The binder covers a patch of the MaoC like domain protein made of an exposed strand, the loops around it and the end of a helix. It is a 75-residue minibinder that lays its first strand alongside the target's strand, with further contacts from its other strands, a helix and a loop.

Target sequence: MTSPGLHVANPDGFWLDDLAVGMRFHSPVVLLREEDIIAFAEQFDPQTFHLSVTAARDSFFAGLAASGWHTAALSMKLLAQALPLATGIIGKGVEIEWPSPTRPNDELGVVARIDTITPSKSRPGRGSITVGYQTLNQNGDIRQRARITLIGWRRDVGAQAAAPGAESGEKAIKRGESR

Starting binder: GLKLISSVDRNENTLILMVRDKNGKRYKVKVEGEDVEEIKEIAKEAATPGAPDDYFQLASDITVKIGGKEFPIID

Computed backbone of the complex, before any changes:
């Protein structure tokens, strides 16, 4: 397997050198309906408190709630819309908290902030970007708080690596050095 | 009109709006200075579900009209 090819997923998106710590990105807002909650849970998290209004009323959630994984999936969609990185969102890892249950008729939006940008010492033109993001409903209730580590590339190195006939000696599939 | 994709607070006095036309073509629009707060409020309204698509309009090949004012398109 060769080195990761550098595909430009968003030609008008942000390269690593377009970003700065403290930049904030705001997504559009999406309406979450009860039927969407149930449909997701049927496929991916079939808990009675995500499937049945009646069962959910007597549960820990005290009413129908979306699966936390549903909130995470919607939050990723919104993050991708808010932060169109030129090479797409390529995540190395994510930490997620669900401070409150997501409810039917929530209108969800994401606010994301660039927390750190760390150039790779071993892969020129590449860097790690940590992004903190929160998903809020129309009342300011935080439904998800998350932090994701992304991979980004500088424009000039990325464009050069993607050019036809560009031949890198880097053919390894290695991710990190040990363990 | 143009649909709002996202808004970006680059710093305290600069706002960048990402908008698209019905064909999917995207535009970055730069707002600076005293206009930033008014345009942030318009962006909030435009971001709501079901919002109409007339908050942002191409005024020329290099400008977008928002709230009666024109703002430059940037790369």
């Amino acid at each position: 397997m060769t080195s990761p090819g550098l595909h430009v997923a968003n030609p008008d998106g942000f390269w690593l050198d377009d970003l700065a710590v403290g930049m904030r990105f705001h997504s559009p807002v999406v309406l979450l309906r009860e039927e969407d909650i149930i449909a997701f849970a049927e496929q991916f998290d079939p808990q009675t408190f995500h499937l049945s209004v009646t069962a959910a009323r007597d549960s820990f959630f005290a009413g129908l709630a979306a699966s936390g994984w549903h909130t995470a999936a919607l939050s990723m969609k919104l993050l991708a819309q808010a932060l169109p990185l030129a090479t797409g969102i390529i995540g190395k890892g994510v930490e997620i908290e669900w401070p409150s249950p997501t409810r039917p008729n929530d209108e969800l939006g994401v606010v994301a902030r660039i927390d750190t940008i760390t150039p790779s010492k071993s892969r020129p033109g590449r860097g790690s970007i940590t992004v903190g993001y929160q998903t809020l409903n129309q009342n300011g209730d935080i439904r998800q708080r998350a932090r994701i580590t992304l991979i980004g590339w500088r424009r000039d190195v990325g464009a050069q690596a993607a050019a036809p006939g560009a031949e890198s000696g880097e053919k390894a599939i290695k991710r990190g050095e040990s363990r | 009109g143009l649909k709002l994709i996202s808004s970006v607070d680059r710093n305290e006095n600069t706002l960048i709006l990402m908008v698209r036309d019905k064909n999917g073509k995207r535009y970055k629009v730069k707002v600076e200075g005293e206009d930033v707060e008014e345009i942030k409020e318009i962006a909030k309204e435009a971001a709501t579900p079901g919002a109409p698509d007339d908050y942002f309009q191409l005024a020329s090949d290099i400008t977008v009209k928002i709230g009666g004012k024109e703002f430059p398109i940037i790369d």

All structures here are computed, and every outcome comes from comparing predicted interfaces rather than from measurement. Each mutant is made from the reference, the best design so far, and judged against it. Edits are always to the binder.

## Mutant 1: D9K

Q: Binder Asp9, in the first strand, pairs its backbone with that of target Arg24. What is your verdict on D9K: a help, a hindrance, or neither for predicted binding?

A: A large hindrance. The mutant has no reliable pose, but placing lysine near the target's arginine plausibly causes repulsion.

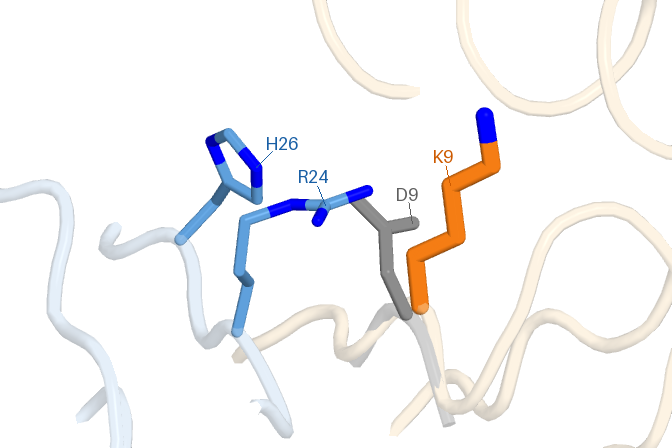
D9K beside target Arg24 and His26, with the old side chain gray, the new one orange and target residues blue. Only one of the repeated predictions is pictured each time, with dashes for its possible hydrogen bonds; the description keeps to bonds found in a majority of the models.

## Mutant 2: S6W and R10W

Q: Binder Ser6 rests on target Ala82 and hydrogen-bonds to its backbone, while binder Arg10 lies against target Met23. Is the S6W, R10W mutant predicted to bind worse?

A: Yes, worse, and its placement is uncertain. Tryptophan may crowd the paired strands, though neither edit can be blamed alone.

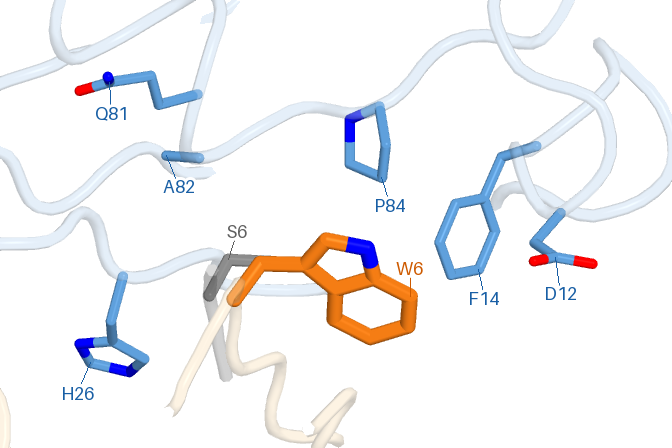
S6W with target Phe14, Gln81, Ala82, Pro84 and neighbors.

## Mutant 3: D9N

Q: D9N replaces the acid opposite target Arg24 with an amide. Would you expect it to loosen the binder's modelled hold?

A: Yes, it loosens, and no dependable pose emerges. Asparagine is about the size of aspartate, which points to the lost charge.

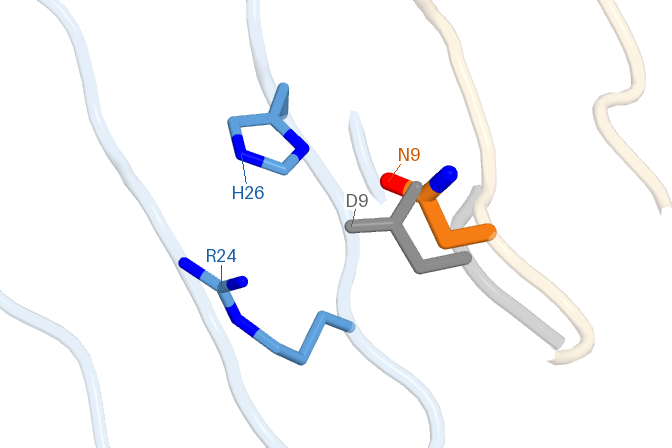
D9N beside target Arg24 and His26.

## Mutant 4: R10V

Q: R10V shortens the first-strand side chain that lies against target Met23. Does predicted binding go up, go down, or stay flat?

A: Up, by a lot, and R10V enters the reference. Binder Val10 only grazes target Met23, while binder Lys28 gains contact with target Phe14. Valine's preference for strands, or the removal of a positive charge, may be responsible.

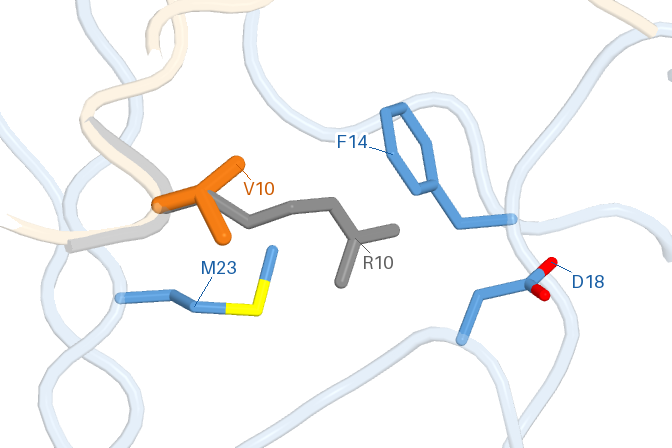
R10V with target Phe14, Asp18 and Met23.

## Mutant 5: P49L

Q: Binder Pro49, in a loop, sits against target Val29, Val30, Leu31 and Glu107. Judge P49L: does predicted binding drop?

A: No, it holds steady, and the reference keeps proline. Leucine retains these contacts except Val30, so either nonpolar side chain seems adequate.

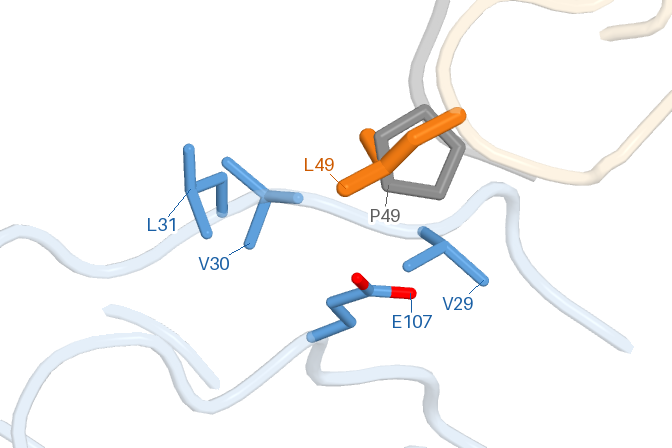
P49L with target Val29, Val30, Leu31 and Glu107.

## Mutant 6: T48Q

Q: Binder Thr48, in the same loop, brushes target Val29. Is T48Q a help, a hindrance, or neither for predicted binding?

A: A help, and it is carried forward. Glutamine lightly touches target Val29 and Glu107, and binder Arg26 gains a salt bridge to target Asp12. Such faint local contacts do not clearly explain the gain.

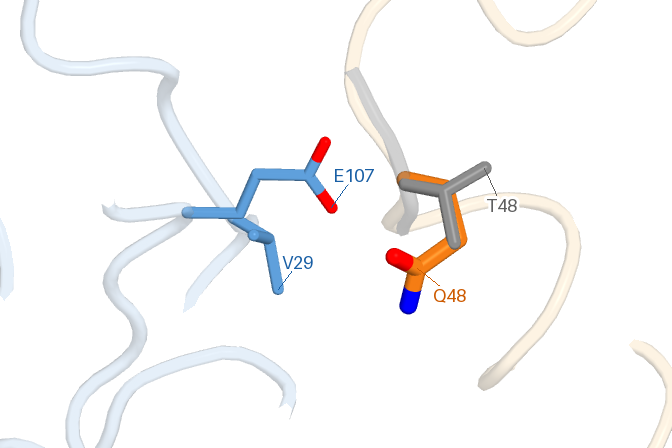
T48Q beside target Val29 and Glu107.

## Mutant 7: Q48F

Q: Binder Gln48 skims target Val29 and Glu107. Is the Q48F mutant expected to bind worse?

A: Yes, worse. The ring presses on both residues, but the binder loses Arg26's salt bridge and Lys28's hydrogen bond to target Asp12, as well as Pro49's contact with target Leu31. Accommodating the ring may shift the binder.

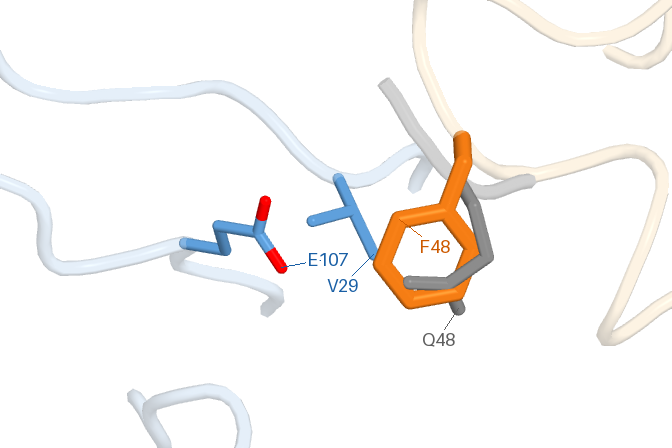
Q48F beside target Val29 and Glu107.

## Mutant 8: L4K and A47I

Q: Binder Leu4, in the first strand, grazes target Pro28, and Ala47, in the binder's helix, shares a backbone hydrogen bond with target Val29. Would you expect L4K with A47I to loosen the modelled hold?

A: Yes, it loosens greatly, leaving no trustworthy pose. Isoleucine might obstruct the backbone bond, or lysine might suit its surroundings poorly, but the effects cannot be separated.

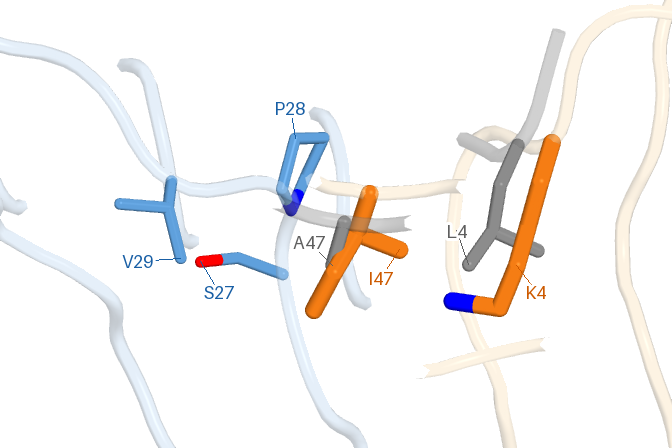
A47I and L4K with target Ser27, Pro28 and Val29.

## Mutant 9: D9S

Q: In the current reference, binder Asp9 makes both a backbone bond and a salt bridge with target Arg24. Up, down, or flat: how does D9S affect predicted binding?

A: Down. Serine keeps the backbone bond but loses the salt bridge, again suggesting that the charge matters. Elsewhere, binder Val8 gains contact with target Phe14, while binder Arg26 and Pro49 lose target Asp12 and Leu31, respectively.

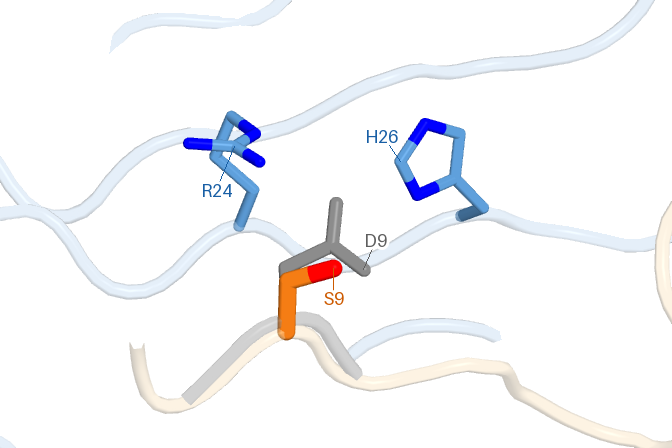
D9S beside target Arg24 and His26.

## Mutant 10: I5T and S6Q

Q: Binder Ile5 leans on target Gln81, and binder Ser6 hydrogen-bonds to target Ala82. Judge I5T with S6Q: does predicted binding drop?

A: Yes, it drops steeply. Threonine only brushes target Pro28 and Gln81, and glutamine touches Ala82 without the hydrogen bond. Binder Met18 and Arg26 also lose contacts. Either edit could spoil the fit at the end of the target's helix.

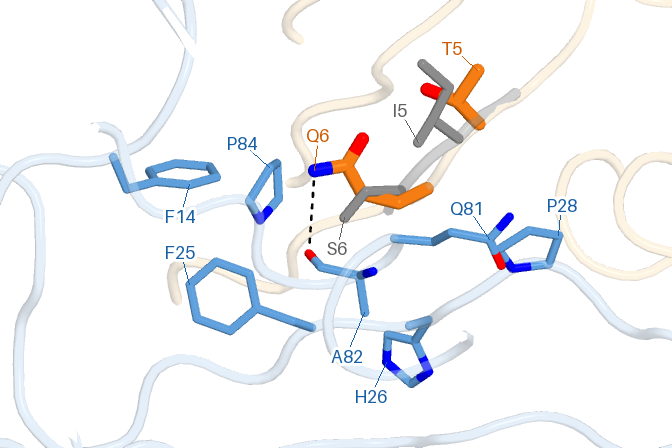
S6Q and I5T with target Pro28, Gln81, Ala82 and neighbors.

## Mutant 11: V8S

Q: Binder Val8, in the first strand, rests against target Phe25. What is your verdict on V8S for predicted binding: help, hindrance, or neither?

A: A severe hindrance. The binder cannot be placed with confidence, probably because small, polar serine covers an aromatic surface poorly.

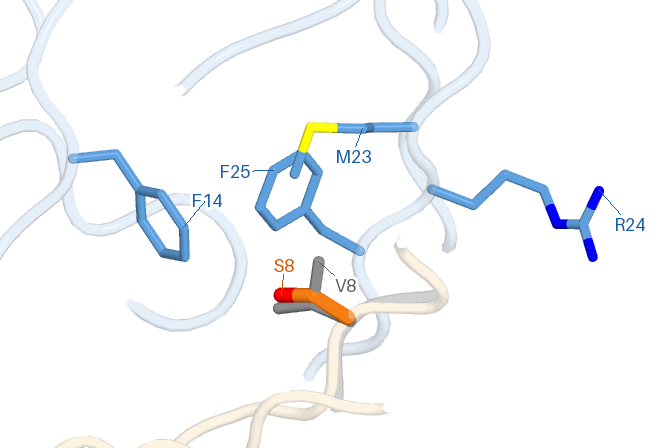
V8S with target Phe14, Met23, Arg24 and Phe25.

## Mutant 12: I5M and V8S

Q: Binder Ile5 and Val8 contact target Gln81 and Phe25, respectively. Is the I5M, V8S mutant predicted to bind worse?

A: Yes, far worse. Methionine skims target His26, Pro28, Gln81 and Ala82, and serine still meets Phe25, but binder Arg26 and Pro49 lose contacts. V8S alone is very damaging, so all this shows of I5M is that it offers no rescue.

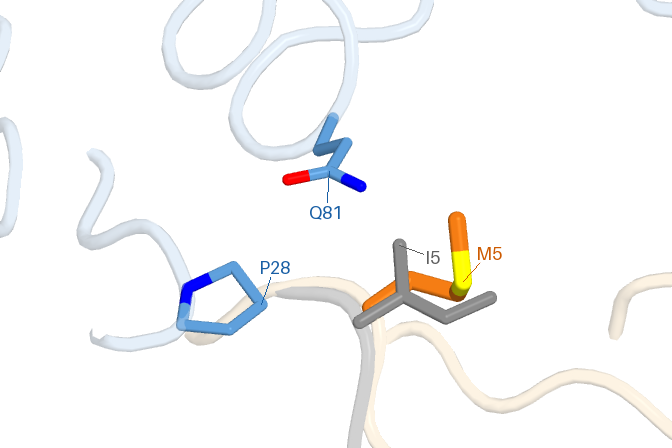
I5M beside target Pro28 and Gln81.

## Mutant 13: L4F and V8E

Q: Binder Leu4 just reaches target Pro28, and binder Val8 covers target Phe25. Would you expect L4F with V8E to loosen the modelled hold?

A: Yes, it loosens sharply, with no convincing pose. Burying an acid against an aromatic ring is probably costly, although L4F may contribute too.

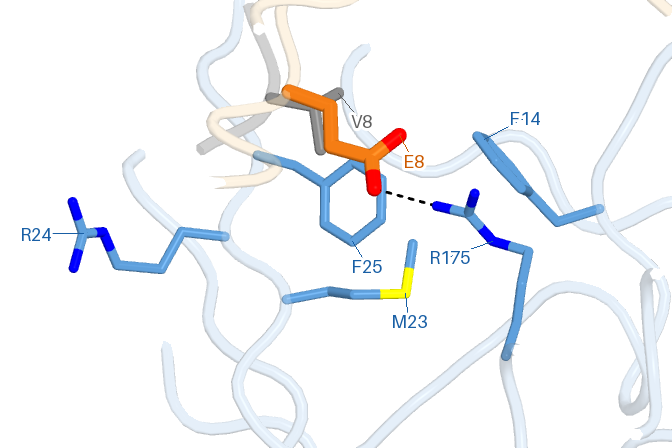
V8E with target Phe14, Met23, Arg24, Phe25 and Arg175.

## Mutant 14: S6F

Q: S6F replaces the serine bonded to the backbone of target Ala82. Is predicted binding up, down, or flat?

A: Down. Phenylalanine contacts target Phe14, Ala82 and Pro84, but the hydrogen bond disappears and, among other losses, binder Ile5 leaves target Gln81. Every mutant with a larger residue here fares worse, suggesting that the site suits a small hydrogen-bond donor.

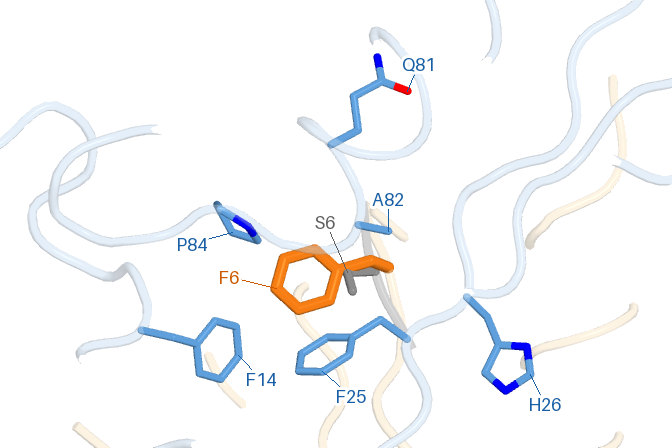
S6F with target Phe14, Gln81, Ala82, Pro84 and neighbors.

## Mutant 15: D75N

Q: Asp75, the binder's terminal residue, has no lasting contact with the target. Judge D75N: does predicted binding drop?

A: No, it holds steady, and the edit is not kept. Asparagine grazes target Asp12. Binder Arg26 loses its salt bridge to that residue, so the bridge appears dispensable.

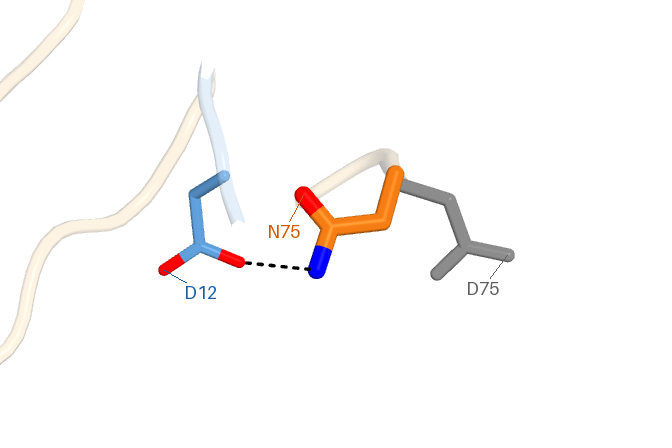
D75N beside target Asp12.

## Mutant 16: D9E

Q: D9E lengthens the acid that pairs with target Arg24. Is it a help, a hindrance, or neither for predicted binding?

A: Neither, really, so aspartate stays. Glutamate preserves the backbone bond and salt bridge and adds a hydrogen bond to target His26, while binder Met18 and Arg26 lose contacts. Set beside lysine, asparagine and serine, it suggests that negative charge matters more than length.

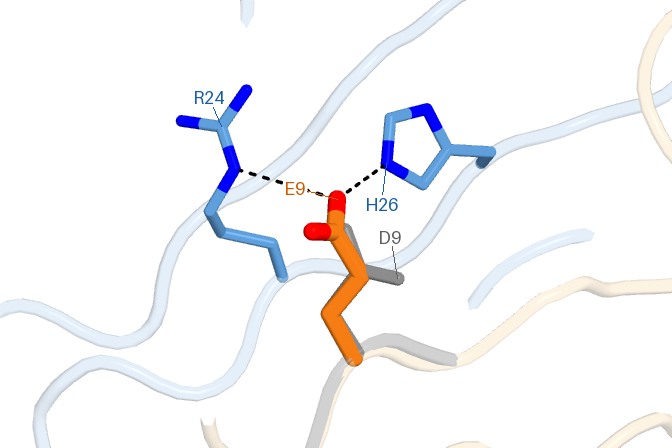
D9E beside target Arg24 and His26.

## Mutant 17: L4W

Q: Binder Leu4 makes only glancing contact with target Pro28. Is the L4W mutant expected to bind worse?

A: Yes, far worse. Tryptophan lies on target Ser27 and Pro28, and binder Ser7 and Val8 gain contacts, but binder Ile5 and Met18 come away from target Gln81 and Pro84. The bulky ring may tilt the binder, though the contacts hardly explain so large a loss.

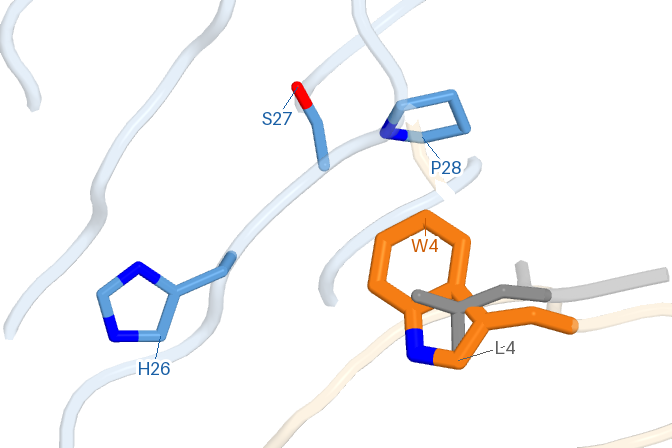
L4W with target His26, Ser27 and Pro28.

## Mutant 18: M18V and R20E

Q: In the binder's second strand, Met18 touches target Phe14 and Pro84, while Arg20 has no stable target contact. Would you expect M18V with R20E to loosen the modelled hold?

A: No, it tightens, and both edits are kept. Binder Val18 still meets target Phe14, and binder Glu20 has no steady partner. Binder Lys25 takes over the salt bridge to target Asp12 from Arg26, which also loses its bond to target Asn10. Valine may steady the strand, or glutamate may rearrange nearby charges, but neither edit is tested alone.

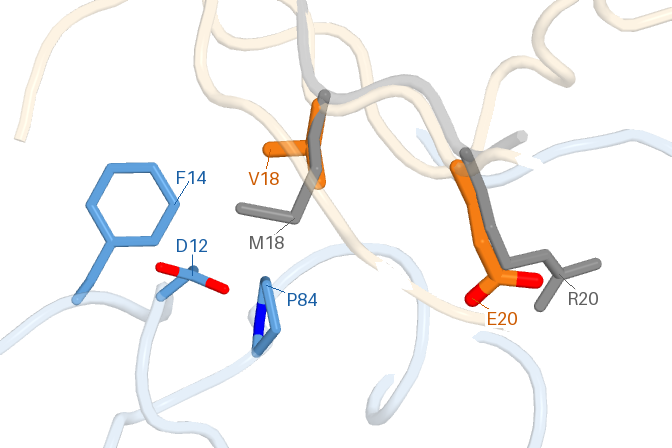
M18V and R20E with target Asp12, Phe14 and Pro84.

## What the target wants

The best design is mutant 18, which carries R10V, M18V, R20E and T48Q. It is predicted to bind far better than the start, with a confidently modelled interface.

Final binder: GLKLISSVDVNENTLILVVEDKNGKRYKVKVEGEDVEEIKEIAKEAAQPGAPDDYFQLASDITVKIGGKEFPIID

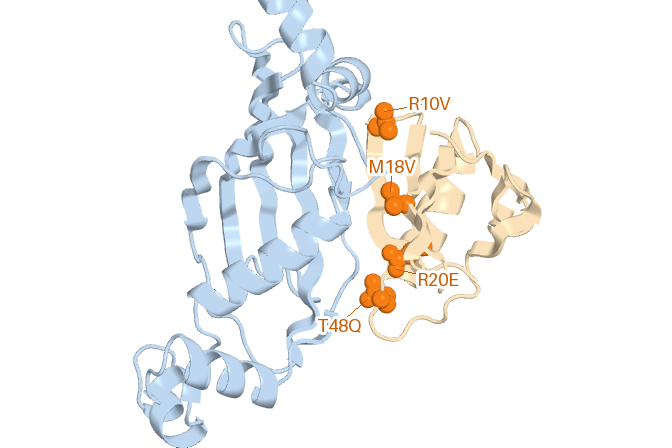
The whole final complex, with the target pale blue, the binder pale orange and side chains that differ from the start as orange spheres.

The predictions favor a binder strand whose positions 7 and 9 pair with the backbone of target His26 and Arg24. Along it they favor Ile5 against target Gln81, a small Ser6 bonded to target Ala82, a nonpolar Val8 against target Phe14 and Phe25, an acid at position 9, and valine over arginine at position 10.

Around that strand, binder Ile16, Val18 and Lys28 cover target Phe14. Binder Ala47 bonds to the backbone of target Val29, followed by glutamine, the best residue tried at position 48, and either proline or leucine at position 49.

The predictions argue against a neutral or positive residue at binder position 9, a polar one at 8, and bulky aromatics at 4, 6 or 48, where added local contact tends to come with losses elsewhere.